# Mutating a nanobody against a PilZ domain-containing protein

The target is a PilZ domain-containing protein from Rhizobiaceae.

Target sequence: MSMVMHLAEAKPGKLTTSYKHYYIERPCRILVVGQHLKTKTKYQCLLRHISIGGAMVDFNAHILLPAHFFLQIDGFQEEIGCSQVHRHNSELGVRFNMQLAPEFLSRLIRMNFTSGLI

Starting nanobody, numbered sequentially along the chain: QVQLVESGGGLVQAGDSLRLSCAASGRTNSLLIVAWFRQAPGKEREFVAAINRVFESTYYADSVRGRFTISKDNAKNTVNLRMNSLKSEDTAIYYCAASPRELRYSSFRPGEFDYWGQGTQVTVSS

This is the structural model for those sequences.
């Protein structure tokens, strides 16, 4: 059950003081809230990997995003507040405004590893 | 379109501490990995420490592990290197470097970095 964690831990010759990273390819949406909180513009994206504090997603390189928005992962109702940290080509890196609840992260991981199980 | 400027170098005595800062300007949100390298006279540039700006994971060369700490300051848009218990072997020009990409093989070689500062001298006398 550690396929994603194994890849995240394969950094040689270094002391690492980071959160565990999970490589999870899952559809998601970026939600940009318009003026007066009445309109949400939704953009499709693909989650590539995630930790308790941040994520990398694939997103259309031609769309400009504000500094802050929400991320919604397919299969979950939670709208996760995000701050844009990194943007290069189609890669979008975000920090979560609040760390994810550990239970939420665990559910996400289990859903991706047990999709063929009953 | 990205400039990196190091500061904080100087002359210190063995056992002292020193803090280097790397200030980034321009299209800095394109940067993912920020690293420190150093080069002593007559030697090749060698990796010292790195930080991933999204996940905040940190990486250190064996020669500095436990003595040096890399961190970022989001308010100032800087990446800092606190160097404790300095030794004469730490004498070098220290360079800030940055890459917009994840480093697939975790190989912190100079060729993986697109942007470089001009360097700041650190001299540790015994």
């Amino acid at each position: 059950m550690s396929m994603v964690m194994h890849l995240a831990e394969a950094k040689p010759g270094k002391l690492t003081t980071s959160y565990k990273h999970y490589y999870i390819e899952r559809p998601c949406r970026i939600l940009v809230v318009g003026q007066h909180l009445k309109t949400k513009t939704k953009y499709q994206c693909l989650l590539r990997h995630i930790s308790i504090g941040g994520a990398m997603v694939d997103f259309n390189a031609h769309i400009l995003l504000p500094a802050h928005f929400f991320l919604q992962i397919d299969g979950f109702q939670e709208e996760i507040g995000c701050s844009q940290v990194h943007r290069h080509n189609s890669e979008l890196g975000v920090r979560f405004n609040m760390q994810l609840a550990p239970e939420f992260l665990s559910r996400l991981i289990r859903m991706n590893f047990t999709s063929g199980l009953i | 379109q990205v400039q990196l400027v190091e500061s904080g170098g100087g002359l210190v005595q063995a056992g002292d501490s020193l803090r280097l800062s790397c200030a980034a300007s321009g299209r800095t949100n394109s940067l993912l990995i920020v690293a420190w390298f150093r080069q002593a006279p007559g030697k090749e540039r060698e990796f010292v420490a790195a930080i991933n700006r999204v996940f905040e994971s940190t990486y250190y060369a064996d020669s500095v592990r436990g003595r040096f700490t890399i961190s970022k300051d989001n308010a100032k848009n800087t990446v800092n290197l606190r160097m404790n218990s300095l030794k004469s072997e730490d004498t070098a020009i220290y360079y800030c470097a940055a890459s917009p990409r994840e480093l697939r093989y975790s190989s912190f070689r100079p060729g993986e970095f697109d942007y470089w500062g001009q360097g700041t001298q650190v001299t540790v006398s015994s």

All structures and binding outcomes here are computed predictions, not laboratory measurements.

## Round 1: F55L

F55L is likely to be detrimental to binding, relative to the starting design. In the binder's CDR2, Phe55 lies against a target patch formed by His21, His49, Ile50, Ser51, Gly54, Ala55 and Met56. The smaller leucine loses Ile50, Ser51 and Gly54, which suggests a looser fit. Binder Lys72 also comes near target Arg95, bringing positive charges together. The starting sequence remains the working design.

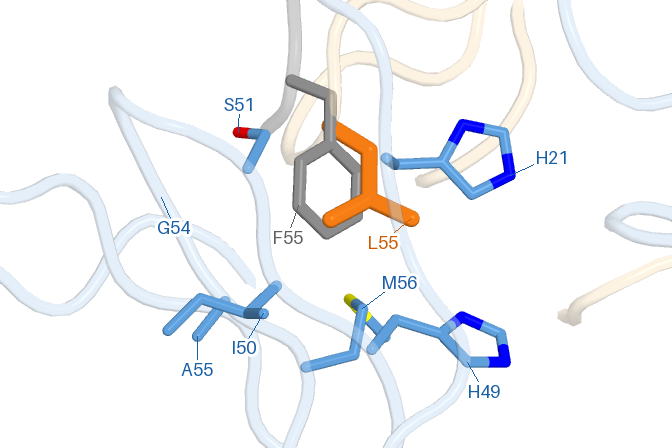
F55L, with the old side chain in gray, the new one in orange and target residues including His21, His49 and Met56 in blue. Each close-up shows one of several predicted models, with close polar atoms joined by dashes; the text follows the consensus of the predictions, so the two can differ.

## Round 2: S106H

For S106H, the prediction is essentially no change from the working design. Ser106 in CDR3 rests against target Lys11 and Pro12, whereas histidine finds no lasting partner, so that packing seems to matter little. Binder Lys72 again approaches target Arg95, here without an evident penalty. Serine stays.

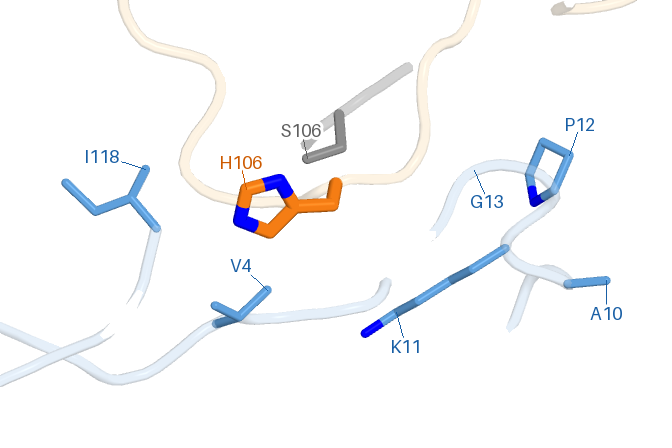
S106H near target Ala10, Lys11, Pro12 and Gly13.

## Round 3: E56L and R101L

The variant with E56L and R101L is predicted to engage the target far less strongly than the working design. Glu56 in CDR2 forms a salt bridge with target Arg95, while Arg101 in CDR3 only grazes target His88. With both leucines, the binder cannot be placed reliably. Losing the salt bridge is a plausible cause, but the mutations are not tested separately. Both are dropped.

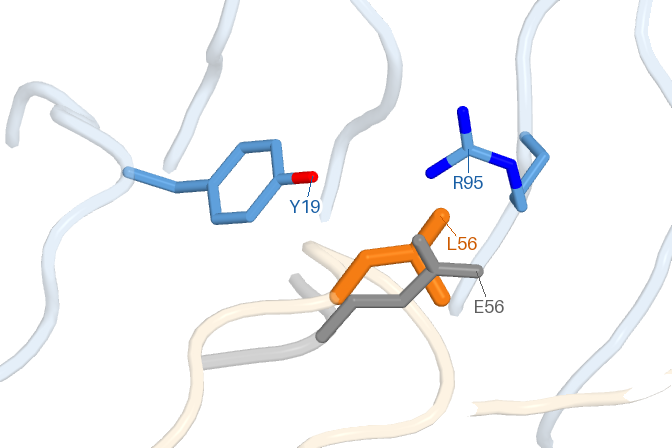
E56L beside target Tyr19 and Arg95.

## Round 4: F55I

Relative to the working design, F55I is likely to benefit binding. Isoleucine keeps the phenylalanine's packing against target His21, His49, Ile50, Ala55 and Met56, and adds a backbone hydrogen bond to Ser51. The pose shifts: binder Ser57 and Tyr59 meet target His21, and binder Glu102 meets target Met56, although binder Asn29 loses its backbone hydrogen bond with target Arg87.

Leucine and isoleucine are the same size, so shape probably separates them. Isoleucine branches closer to the backbone, which may seat the loop better on this patch. F55I joins the working design.

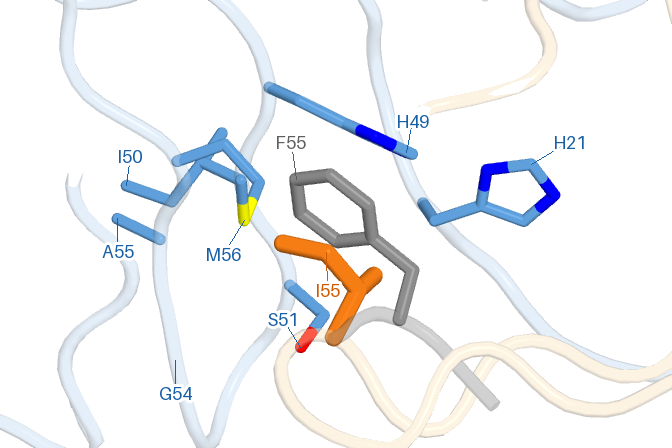
F55I among target His21, His49, Ile50, Ser51 and Met56.

## Round 5: N29D

N29D is computed to be about level with the working design. Asn29 in CDR1 now only brushes target Val85, His86 and Arg87, and the similarly shaped aspartate does the same. Its negative charge forms no salt bridge with Arg87, and the mutation is not kept.

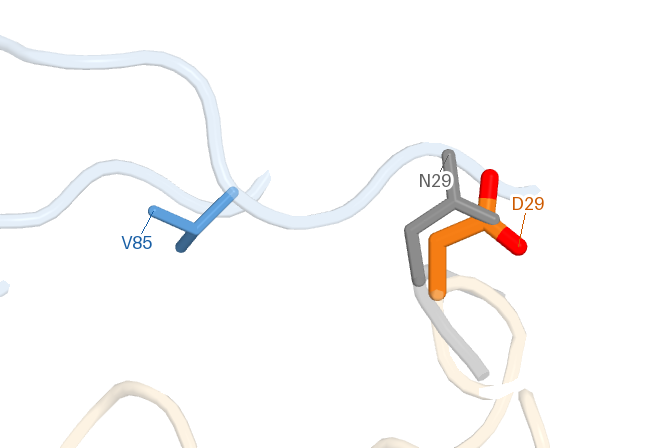
N29D next to target Val85.

## Round 6: S57N

The S57N variant is expected to bind much less strongly than the working design. Ser57 in CDR2 sits against target His21, and with asparagine no dependable binding arrangement emerges. The larger amide may not fit where serine does. Ser57 is retained.

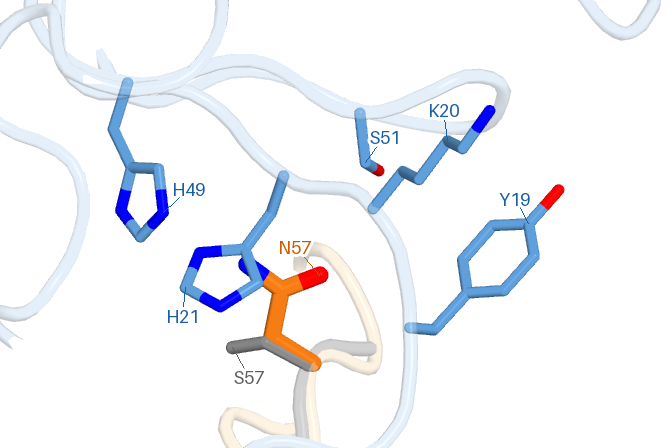
S57N laid onto the earlier design's pose, near target Tyr19, Lys20 and His21.

## Round 7: L31F and Y59M

Together, L31F and Y59M are likely to be highly detrimental to binding. In the working design, Leu31 in CDR1 lightly touches target His86, and Tyr59 in CDR2 leans on target His21. The variant's placement is uncertain. Added bulk at position 31, loss of the aromatic ring at 59, or both could be responsible. Neither mutation is carried forward.

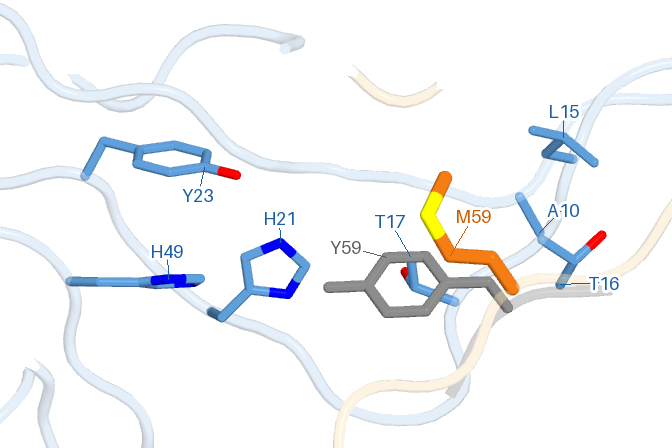
Y59M with target residues including Thr16, His21 and Tyr23.

## Round 8: N29R and T58L

For N29R with T58L, the prediction is an improvement on the working design. Where binder Asn29 makes only glancing contact, the longer arginine forms a hydrogen bond to the backbone of target Gln84. Leu58 in CDR2, like the threonine it replaces, only skims target Thr16, Thr17 and Ser18. The new bond is an appealing explanation, but neither mutation can be credited alone. Both enter the working design.

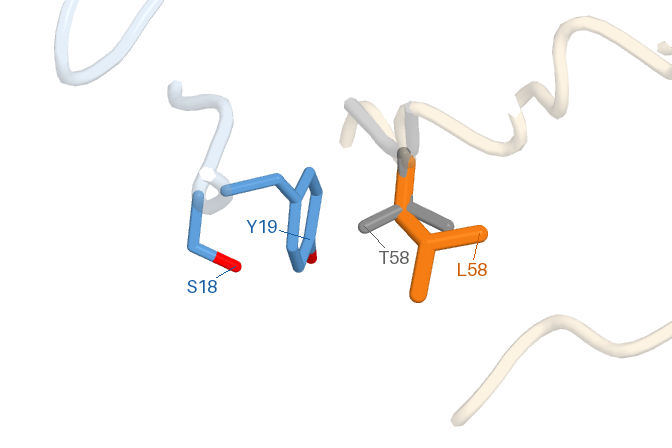
T58L beside target Ser18 and Tyr19.

## Round 9: Y59K

The Y59K variant is modelled as engaging the target less strongly than the working design. Binder Tyr59 at this stage makes only light contact with target Thr16, His21 and Tyr23. With lysine the binder adopts a different pose, in which Lys59 meets target Met98. A flexible, charged side chain may support the earlier orientation less well than a ring. Tyrosine stays.

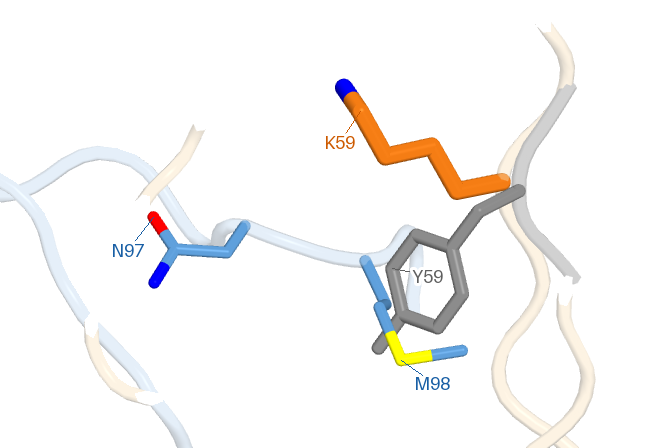
Y59K near target Asn97 and Met98, with the old binder laid onto the new pose.

## Round 10: V54L

V54L is likely to harm binding severely, relative to the working design. Val54 in CDR2 nestles against target Met56, His86 and Gly93, and makes a backbone hydrogen bond to Arg95. The leucine variant has no trustworthy pose. Both side chains are hydrophobic, so the probable difficulty is fitting a longer one against the target's strands. Valine is kept.

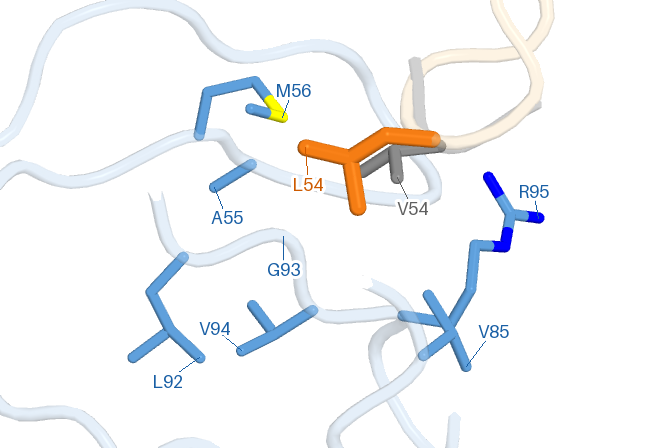
V54L laid onto the earlier design's pose, among target Met56, Val85, Gly93 and Arg95.

## Round 11: S30R and S106Y

S30R with S106Y is a large predicted regression from the working design. Ser30 in CDR1 makes a backbone hydrogen bond to target His86, which arginine reduces to a faint touch. Binder Ser106 hardly reaches target Glu9, Ala10 and Lys11, whereas tyrosine packs against target Tyr23 and hydrogen bonds to it. The lost His86 bond may outweigh this gain, though either mutation could be at fault. Both are discarded.

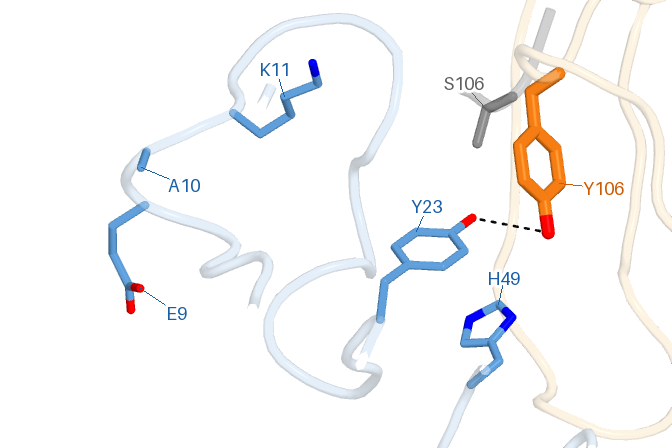
S106Y with target Glu9, Ala10, Lys11 and Tyr23.

## Round 12: R53V

The R53V variant is predicted to hold the target far more weakly than the working design. Arg53 in CDR2 hydrogen bonds to the backbone of target Val85. Valine's short, nonpolar side chain cannot do this, which may be why the variant finds no well-defined position. Arginine remains.

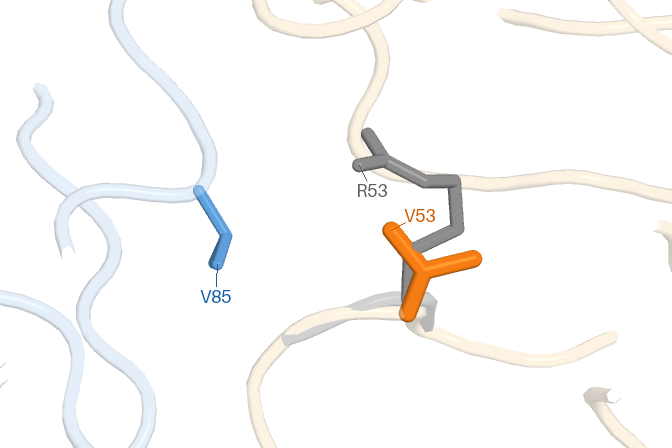
R53V next to target Val85.

## Round 13: S106P

S106P is likely to be beneficial for binding, compared with the working design. Binder Ser106 has only marginal contact with target Glu9, Ala10 and Lys11, and proline makes no persistent contact. The pose shifts, however, and binder Leu58 gains a backbone hydrogen bond to target Ser18.

Histidine also lacks a steady partner here yet is neutral in an earlier design, so simply giving up contact is an unlikely explanation. Proline restricts the backbone and may act indirectly by shaping CDR3. S106P is carried forward.

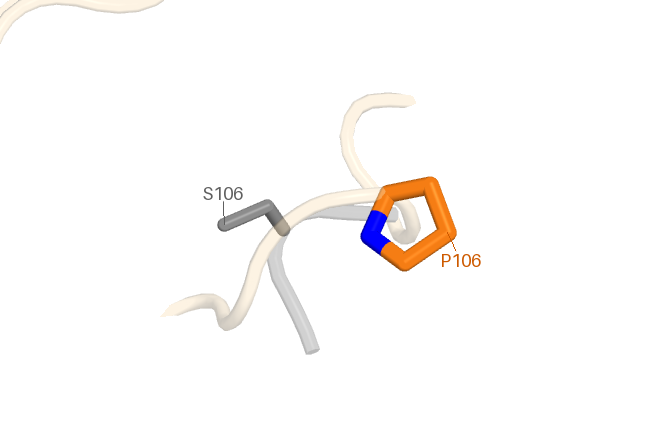
S106P, with the old binder laid onto the new pose and no target residue close enough to draw.

## Round 14: R104W

For R104W, the computed result is a steep decline from the working design. Arg104 in CDR3 lies against target Tyr23, and the tryptophan variant cannot be positioned with confidence. Arginine can pair its positive charge with an aromatic ring, an interaction that the rigid, neutral indole may be unable to replace. Arg104 stays.

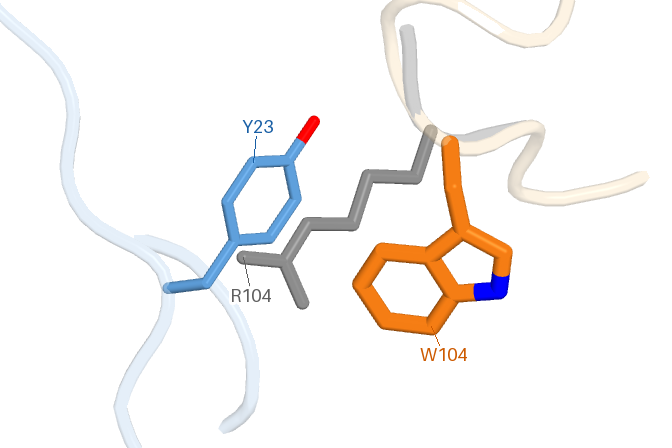
R104W laid onto the earlier design's pose, beside target Tyr23.

## Round 15: R101N

The R101N variant is expected to engage the target much less strongly than the working design. Binder Arg101 only just touches target His88 and Glu91, yet asparagine leaves the complex without a reliable arrangement. Such light contacts do not explain so large a loss, though longer-range attraction to Glu91 or a role in loop shape might. The mutation is dropped.

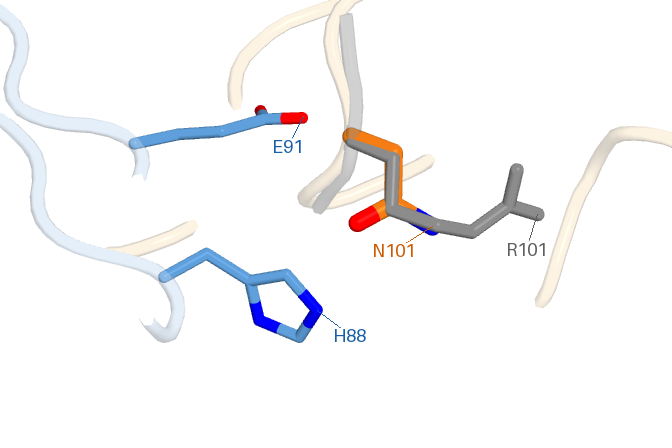
R101N laid onto the earlier design's pose, near target His88 and Glu91.

## The final design: N29R, F55I, T58L and S106P

The best design overall is the one from round 13. It is predicted to bind far better than the starting nanobody, and its interface is modelled with confidence.

Final sequence: QVQLVESGGGLVQAGDSLRLSCAASGRTRSLLIVAWFRQAPGKEREFVAAINRVIESLYYADSVRGRFTISKDNAKNTVNLRMNSLKSEDTAIYYCAASPRELRYPSFRPGEFDYWGQGTQVTVSS

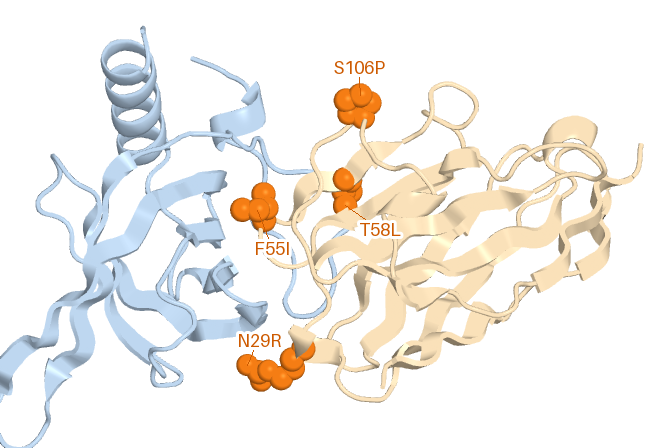
The whole final complex, with the target in pale blue, the binder in pale orange and side chains that differ from the start as orange spheres.

## What this target wants from a binder

The predictions favor compact hydrophobic side chains, branched near the backbone, in CDR2: Val54 against target Met56 and Gly93, and Ile55 against the patch around target His49 and Met56. Beside them, they favor keeping acidic Glu56 for target Arg95, and small Ser57 and aromatic Tyr59 for target His21.

Hydrogen bonds surround this core. Binder Arg29 and Arg53 suit the target backbone at Gln84 and Val85, although the Arg53 bond appears only in earlier poses and Arg29 arrives together with Leu58. Binder Ser30 and Pro100 bond to target His86, Leu58 to target Ser18, and Glu102 to target His49. The binder's framework adds backbone bonds from Lys72 and Asn74 to target Leu15 and Gly13. In CDR3, the predictions favor arginine at 101 and 104 and proline at 106.

They disfavor leucine at binder positions 54 and 55, asparagine at 57, lysine at 59, and the replacements tried for Arg53, Arg101 and Arg104. Even a residue with little direct contact can matter greatly to predicted binding.